# Nanobody design against pyocin activator protein PrtN

The target is pyocin activator protein PrtN from Alteromonadaceae.

Target sequence: MENITLSLLANFGSVIIPFKDIVDKYFNISFDTAVSQAKAGYISLDIFRLTNRQKAPYLVHVDDLSQLLQSKRQEASDNLYELTSTL

Starting nanobody, numbered sequentially along the chain: QVQLVESGGGSVQAGGSLRLSCAASGSTSLIRLLGWFRQAPGKEREGVAALDDYKGGTYYADSVKGRFTVSLDNAKNTVYLQMNSLKPEDTALYYCAAGYLANRLRLSEEQYRYWGQGTQVTVSA

Modelled complex:
């Protein structure tokens, strides 16, 4: 299990995480905007609900959050490498 | 850093087939999106096919659906584009591309960070 996934499990306490908790912690946008963006595919997280009730929370699997965070970290690392290699 | 090298281009008559290969090397473990693009002379580069290595799924431009197939051999870090029933309008420089994330715009260039140098495909009537 990757160190970042272990850290996420420790932080959120669950394999299945309420999307609202992710938005509150990591995104500076409204929850409704985040839901719209995830449904449209602009946020690379698959959100789902366990029931079709209107108030059912949107959920995310911790592995998907880990994949997103690792990808963003790698992008940042690559940007730094390219900057130092072209200077 | 990821390096991509295409091969398998060439000349073929209409109705023929070609298989392009793209060997990926370097730090490939977080690459999620693998794609093929093409650019005909005087035209903008366009997405042809893409594969999402994390969730699965393949995606194709309408102009190539049913004729082209993208696939991945993880053991060799190689992505393939099988091109069948080739037409003169498929003539282009074909590029392999790779990215870290996938969203609904999987055939859009902005999803891809790394690019190969291209391999020429020429389809004669």
């Amino acid at each position: 299990m990757e160190n970042i996934t272990l850290s996420l499990l420790a932080n959120f306490g669950s394999v299945i995480i309420p999307f609202k908790d992710i938005v509150d912690k990591y995104f500076n946008i409204s929850f409704d905007t985040a839901v719209s963006q995830a449904k449209a595919g602009y946020i690379s997280l698959d959100i789902f609900r366990l029931t079709n009730r209107q108030k059912a929370p949107y959920l995310v699997h911790v592995d998907d959050l880990s994949q997103l965070l690792q990808s963003k970290r790698q992008e940042a690392s690559d940007n730094l490498y390219e900057l130092t290699s072209t200077l | 850093q990821v390096q991509l090298v295409e091969s398998g281009g060439g000349s073929v008559q209409a109705g023929g087939s070609l298989r392009l290969s793209c060997a990926a090397s370097g730090s490939t473990s977080l690459i999620r999106l693998l794609g093929w693009f093409r650019q005909a002379p005087g035209k903008e580069r366009e997405g042809v096919a893409a594969l999402d290595d994390y969730k699965g799924g393949t995606y194709y431009a309408d102009s190539v659906k049913g004729r082209f197939t993208v696939s991945l051999d993880n053991a060799k870090n190689t992505v393939y584009l099988q091109m069948n029933s080739l037409k003169p309008e498929d003539t282009a420089l074909y590029y392999c591309a790779a990215g870290y994330l996938a969203n609904r715009l999987r055939l859009s260039e902005e999803q891809y960070r790394y690019w190969g140098q291209g391999t020429q495909v020429t389809v004669s009537a």

All structures and changes in binding described here are predictions, not measurements.

Variant 1. Ser108→Asn edits a binder CDR3 residue that has no steady contact with the target. Predicted binding holds about level, and the starting design remains the parent, the best design so far. Asn108 also stays clear of the target, which probably explains why exchanging these small polar side chains matters little.

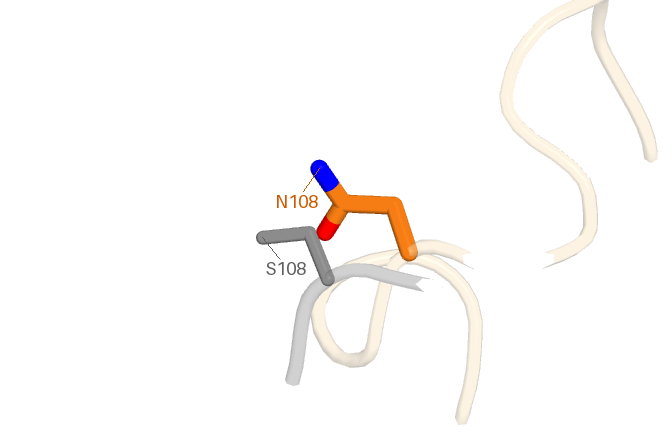
Ser108→Asn, with the old side chain gray and the new one orange; target residues, blue in these close-ups, are too distant to appear here. Only one of the repeated predictions is pictured each time, with dashes for its possible hydrogen bonds; only those that persist from model to model count as bonds in the text.

Variant 2. Tyr54→Leu replaces a CDR2 tyrosine that hydrogen-bonds to the target's Asp64 and Asp63 backbone and rests against its Gln67. Grafting this edit onto the parent loosens its predicted grip, so it is dropped. The variant cannot be placed reliably on the target. Leucine is shorter and has no hydroxyl, so it probably cannot satisfy this polar patch.

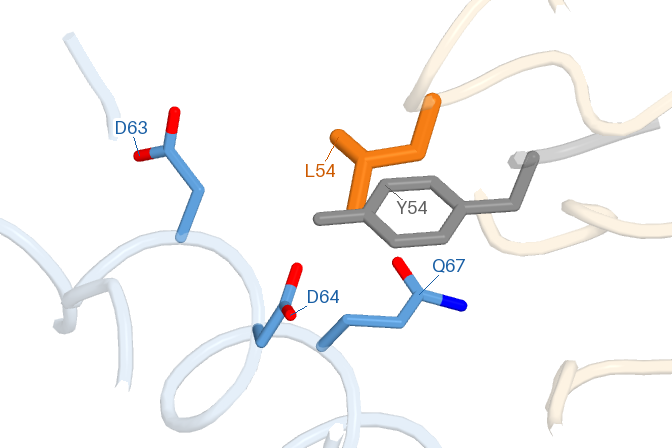
Tyr54→Leu beside target Asp63, Asp64 and Gln67.

Variant 3. Arg113→Tyr replaces a CDR3 arginine that forms a salt bridge with the target's Glu82 and a hydrogen bond with its Asn79. The edit is expected to lower affinity and is not kept. No dependable binding pose emerges. The likely cost is the loss of a positive charge facing an acidic stretch of helix.

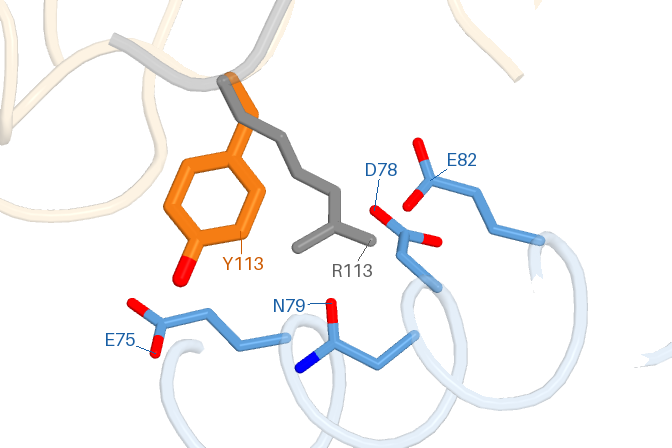
Arg113→Tyr near target Glu75, Asp78, Asn79 and Glu82.

Variant 4. Asn103→Tyr/Arg104→Lys edits neighboring CDR3 residues: Asn103 lies against the target's Gly41, and Arg104 only grazes its Ala40 and Gly41. Relative to the parent, the pair makes a far better predicted binder, which becomes the new parent. Tyr103 spreads over target Tyr42, Ile43 and Ser44, while Lys104 settles against Gly41 with a backbone-to-backbone hydrogen bond. A closer fit to this target loop plausibly explains the gain, though neither edit can be credited alone.

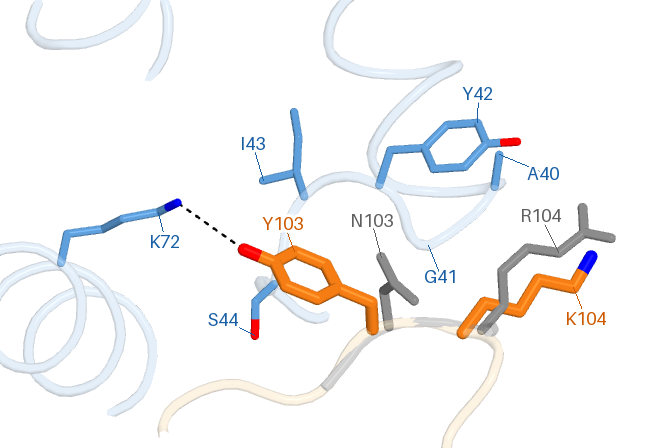
Asn103→Tyr/Arg104→Lys beside target Ala40 through Ser44 and Lys72.

Variant 5. Leu30→Tyr enlarges a CDR1 residue that rests on the target's Gln70 and Gln74. Predicted binding is lower, and the parent stands. Tyr30 touches the same glutamines, but binder Tyr100 loses its backbone hydrogen bond to target Gln67, and binder Arg113 loses the parent's salt bridge to target Asp78. The larger ring may shift how CDR3 sits in this parent.

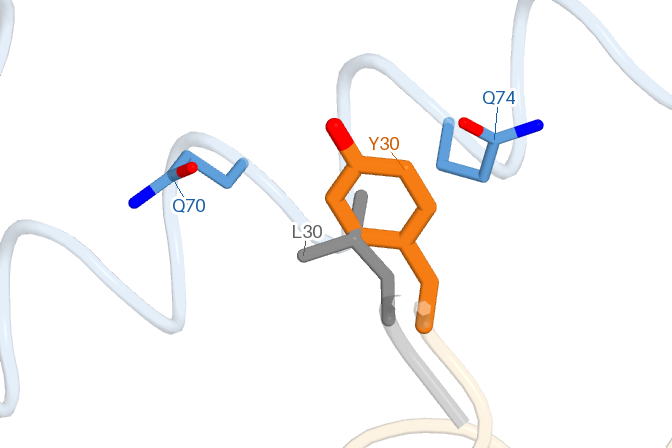
Leu30→Tyr beside target Gln70 and Gln74.

Variant 6. Tyr54→Phe/Tyr103→Gln/Lys104→Leu/Arg113→Asn spans CDR2 and CDR3. In the parent, Tyr54 engages target Asp63, Asp64 and Gln67, Tyr103 and Lys104 cover the loop from Gly41 to Ser44, and Arg113 binds Asp78, Asn79 and Glu82. Together the edits greatly weaken the predicted grip and are discarded. The bound arrangement is uncertain. Losing the hydroxyl at 54, the ring at 103 or the charges at 104 and 113 could each contribute.

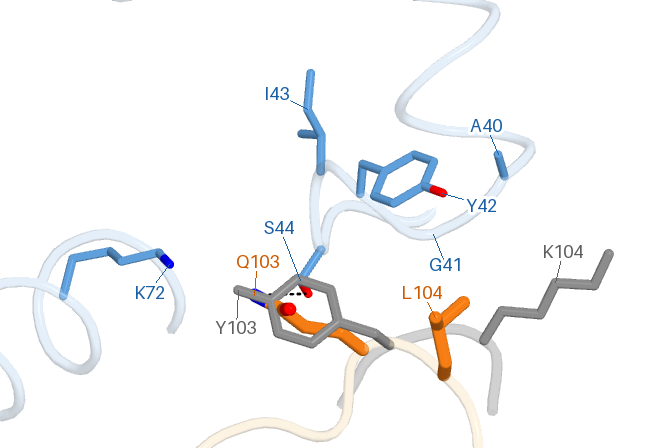
Tyr103→Gln and Lys104→Leu near target Ala40 through Ser44 and Lys72.

Variant 7. Gln111→Lys adds a charge at a CDR3 position with no lasting target contact. The edit is expected to reduce affinity, so the parent is unchanged. Lys111 hydrogen-bonds to the target's Gly41 backbone, and binder Tyr100, Leu101 and Tyr103 gain packing. However, binder Tyr54 loses its packing on target Asp64 and its bond to that residue's backbone, and the Tyr100 backbone lets go of target Gln67. These losses may outweigh the gains.

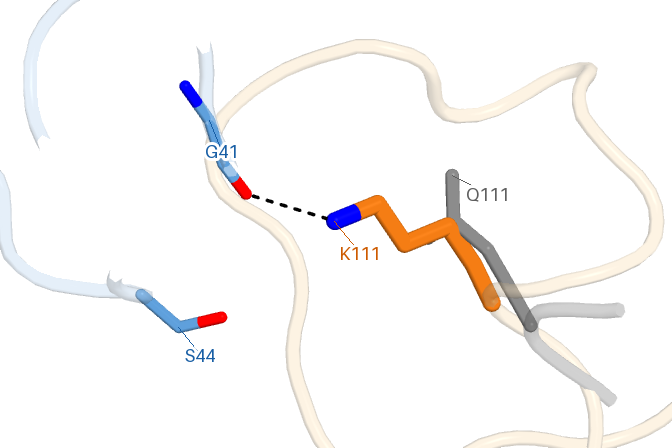
Gln111→Lys near target Gly41 and Ser44.

Variant 8. Leu34→Tyr/Tyr103→Asn edits a CDR1 leucine with no steady target contact and the CDR3 tyrosine covering target Tyr42, Ile43 and Ser44. The result is a far poorer predicted binder than the parent and is set aside. Tyr34 stays off the target, and Asn103 offers only a hydrogen bond to its Gly41 backbone. Lost loop packing may be responsible, but the bulkier residue at 34 could also disturb the nanobody itself.

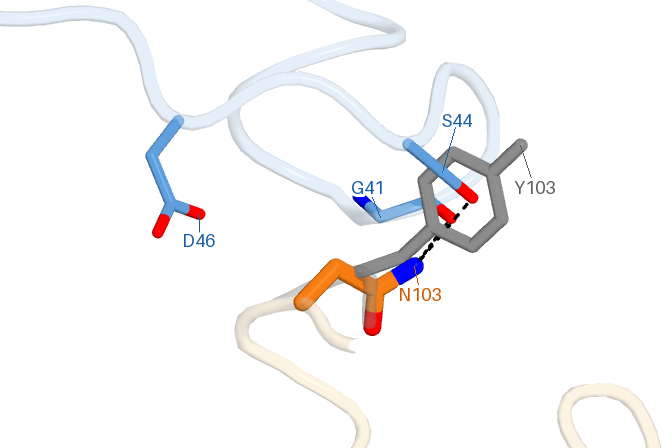
Tyr103→Asn near target Gly41, Ser44 and Asp46, with the old binder laid onto the new pose.

Variant 9. Arg32→Gln/Tyr100→Arg edits CDR1 and CDR3. Arg32 hydrogen-bonds to target Gln67. Tyr100 lies along target Gln74, Glu75 and Asp78, hydrogen-bonding to Asp78 and, through its backbone, to Gln67 and Ser71. Predicted binding falls steeply, and neither edit is kept. No pose is trustworthy. Arginine might seem suited to these acidic neighbors, but it may be a poor substitute for a ring lying along the helix, and the edit at 32 could share the blame.

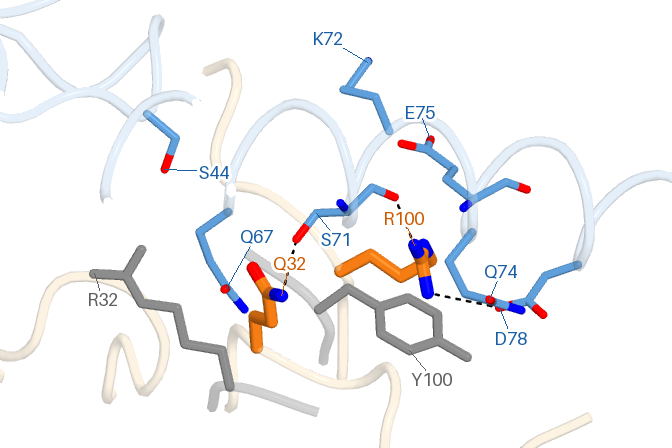
Arg32→Gln/Tyr100→Arg near target Gln67, Ser71, Gln74, Glu75 and Asp78.

Variant 10. Lys55→Asp/Tyr100→Ile replaces the CDR2 lysine that forms salt bridges with target Asp46 and Asp64, along with the tyrosine lying on target Gln74, Glu75 and Asp78. Grafting the pair onto the parent sharply loosens its predicted grip, and both are dropped. The variant has no well-defined pose. Asp55 would probably be repelled by the target's aspartates, and the isoleucine side chain cannot hydrogen-bond to Asp78.

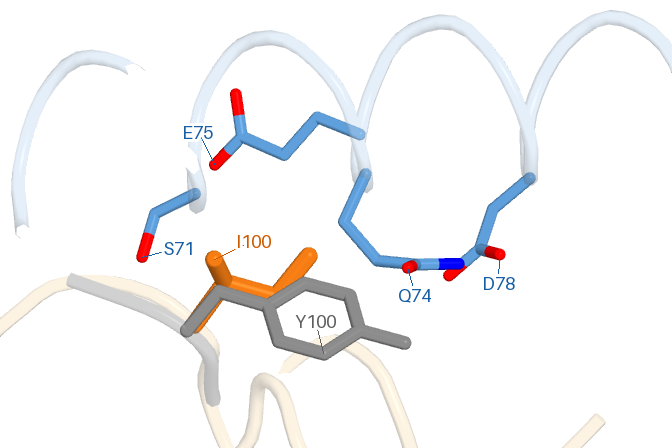
Tyr100→Ile near target Ser71, Gln74, Glu75 and Asp78, with the variant laid onto the parent's pose.

Variant 11. Tyr54→Arg/Leu101→Asn replaces the tyrosine at target Asp63, Asp64 and Gln67 and a CDR3 leucine nestled among target Ser44, Leu68, Ser71 and Lys72. The edits are expected to lower affinity greatly and are not carried forward. Arg54 reaches Asp63 and Gln67 but not Asp64, while Asn101 touches Ser44 and hydrogen-bonds to Ser71 but leaves Leu68. Binder Leu30 gains a backbone hydrogen bond, but Arg32, Tyr100 and Ala102 give up hydrogen bonds. The new polar contacts probably cannot replace the Asp64 bond and the nonpolar packing.

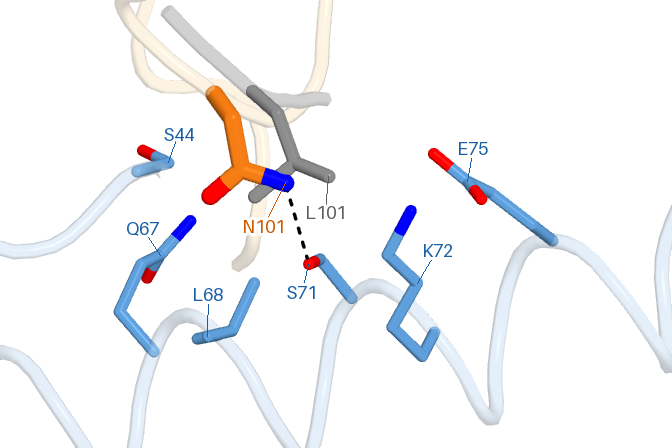
Leu101→Asn among target Ser44, Gln67, Leu68, Ser71 and Lys72.

Variant 12. Arg32→Lys/Tyr103→Asn/Gln111→Lys/Tyr114→Phe edits CDR1 and CDR3. In the parent, Arg32 hydrogen-bonds to target Gln67, Tyr103 covers target Tyr42 to Ser44, Gln111 has no steady partner, and Tyr114 hydrogen-bonds to target Asp78. The combination makes a better predicted binder and becomes the parent. Asn103 now hydrogen-bonds to target Asp46 and the Leu45 backbone, Lys111 to the Gly41 backbone, and the unedited Lys104 to the Lys39 backbone. Lys32 merely rests on Gln67, Phe114 hardly reaches Asp78, and Tyr54 and Tyr100 lose the same contacts as in variant 7. A richer polar network around the target loop may explain the gain. Asn103 and Lys111 each appeared in a weaker variant, so their value seems to depend on context.

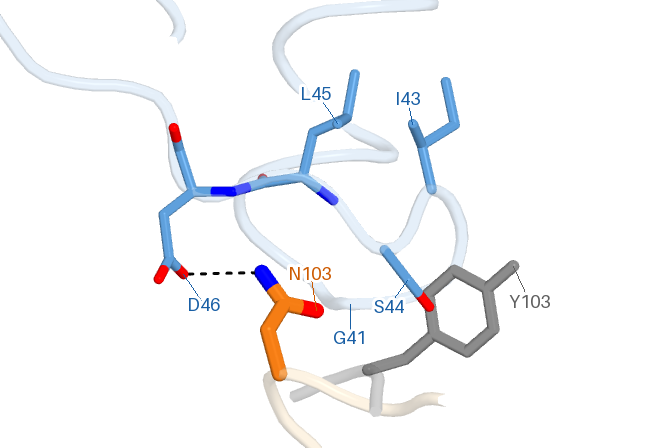
Tyr103→Asn beside target Gly41 and Ile43 through Asp46, with the old binder laid onto the new pose.

Variant 13. Tyr54→Asn/Leu101→Pro replaces the tyrosine bonded to target Asp63 and Asp64 and the leucine now touching target Ser44, Gln67 and Leu68. Predicted binding is much lower, and the parent stays. Both new residues contact only Gln67. Binder Arg113 regains its salt bridge to target Asp78, while Lys104 loses its packing on target Lys39. The shorter side chains probably fall short of their former partners, and proline may also distort CDR3.

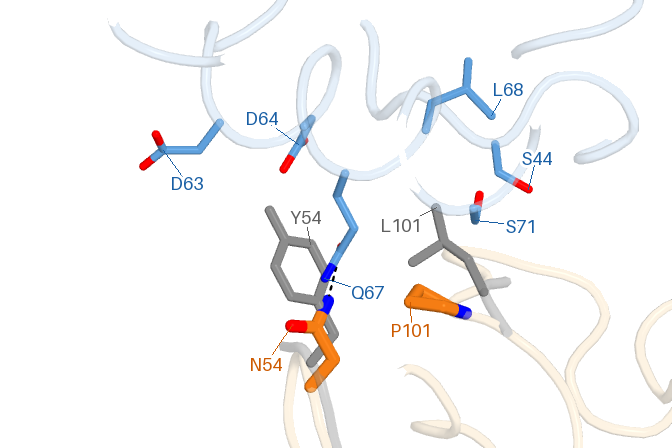
Tyr54→Asn/Leu101→Pro near target Ser44, Asp63, Asp64, Gln67 and Leu68.

Variant 14. Lys55→Thr edits the CDR2 lysine paired with the target's Asp46 and Asp64. This edit greatly loosens the predicted grip and is discarded. The binder can no longer be positioned with confidence. Threonine has neither the charge nor the reach to bridge the aspartates, and with no other edit present, the result points to Lys55 as an anchor.

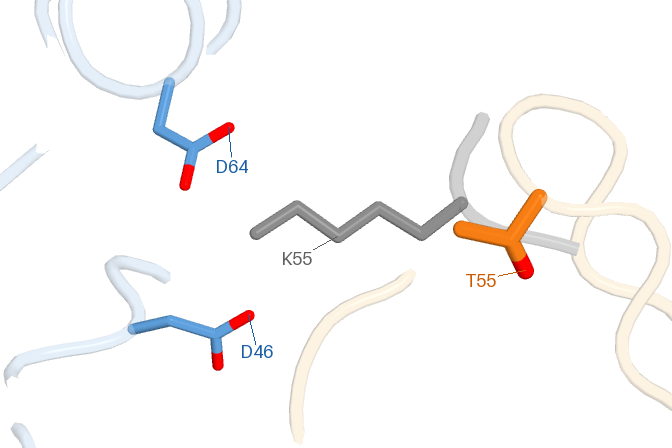
Lys55→Thr near target Asp46 and Asp64, with the variant laid onto the parent's pose.

Variant 15. Ala102→Pro/Asn103→Pro/Lys104→Asn/Arg113→Lys lies wholly in CDR3. Ala102 brushes target Ser44, Asn103 bonds to Leu45 and Asp46, Lys104 to the Ala38 and Lys39 backbones, and Arg113 to Asn79 and Glu82. The set is expected to cut affinity sharply, and none of it is kept. The pose is unresolved. Consecutive prolines may force CDR3 out of shape, so the result says little about whether lysine could serve at 113.

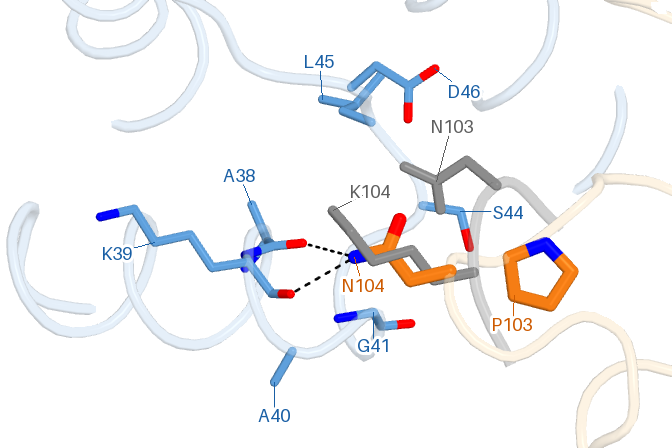
Asn103→Pro and Lys104→Asn near target Ala38 through Gly41 and Ser44 through Asp46.

Variant 16. Ala102→Val/Asn103→Pro/Lys111→Trp/Arg113→Ser replaces the CDR3 residues that meet, respectively, target Ser44, the Leu45 and Asp46 pair, the Gly41 backbone, and Asn79 and Glu82. The variant is a far poorer predicted binder than the parent, which is retained. No reliable complex is modelled. Losing polar contacts at both the loop and the helix is a likely cause, though added bulk at 102 and 111 may contribute.

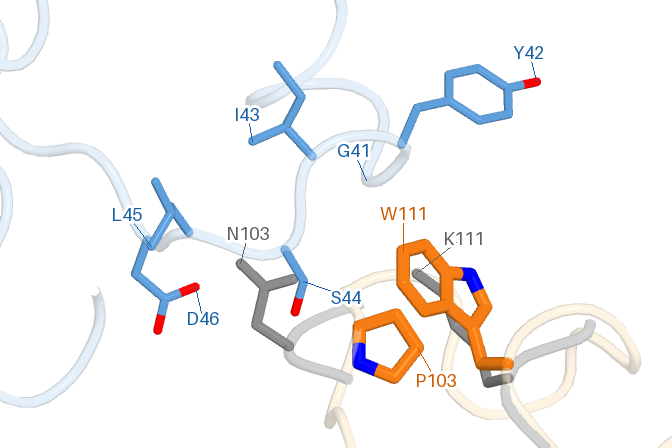
Asn103→Pro and Lys111→Trp near target Gly41 through Asp46.

Variant 17. Leu30→Tyr returns to the CDR1 leucine, which in this parent rests only on target Gln74. Predicted binding is higher, and the edit is kept. Tyr30 also rests on Gln74, and the backbone of binder framework residue Gln1 gains a hydrogen bond to target Asp78. The contacts this edit cost in variant 5 are already absent from this parent, which may explain the opposite outcome.

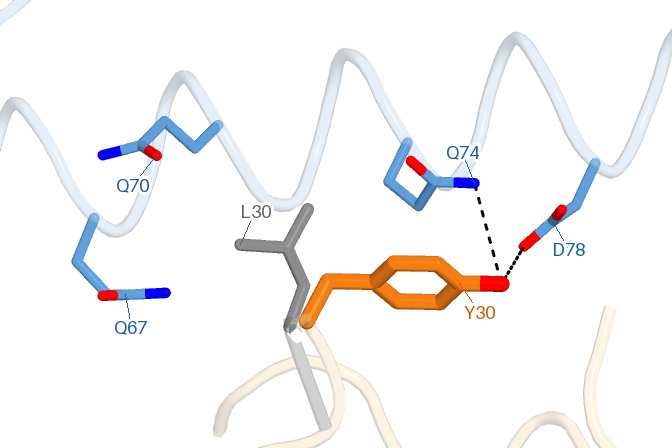
Leu30→Tyr near target Gln67, Gln70, Gln74 and Asp78.

Variant 17 is the best design overall, with a confidently modelled interface and far better predicted binding than the start. It carries Leu30→Tyr/Arg32→Lys/Arg104→Lys/Gln111→Lys/Tyr114→Phe, with position 103 back at its original asparagine.

Final sequence: QVQLVESGGGSVQAGGSLRLSCAASGSTSYIKLLGWFRQAPGKEREGVAALDDYKGGTYYADSVKGRFTVSLDNAKNTVYLQMNSLKPEDTALYYCAAGYLANKLRLSEEKYRFWGQGTQVTVSA

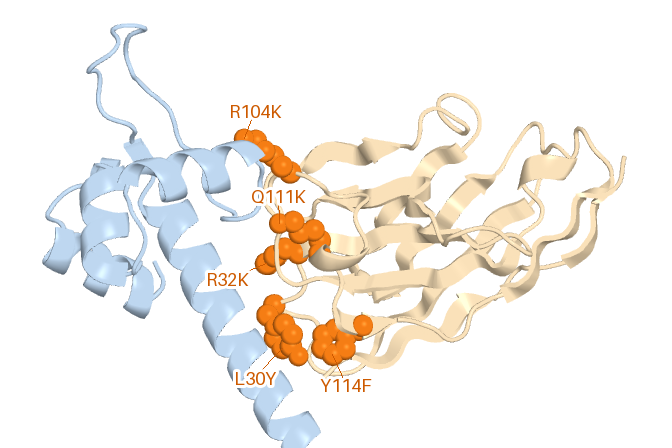
The final complex, with the target pale blue, the binder pale orange and side chains that differ from the start as orange spheres.

The predictions favor a binder that meets this target's acidic patches with long positive side chains and tyrosine hydroxyls. Single edits support binder Lys55 between target Asp46 and Asp64, Tyr54 at Asp63 and Asp64, and Arg113 at Asn79 and Glu82. Combined edits suggest, less directly, keeping the Tyr100 ring along target Gln74 to Asp78 and the nonpolar Leu101 against Leu68.

Around target Ala38 to Asp46, the predictions favor close contact and hydrogen bonds to exposed backbone, supplied together by binder Asn103, Lys104 and Lys111, with Leu105 resting on Gly41 and Tyr42. The choices at binder positions 30, 103 and 111 appear to depend on the rest of the design and are worth retesting when the parent changes. The predictions weigh against removing the charge at 55 or 113, replacing the tyrosine at 54 or 100 and, judging only from combined edits, placing proline at 101 to 103.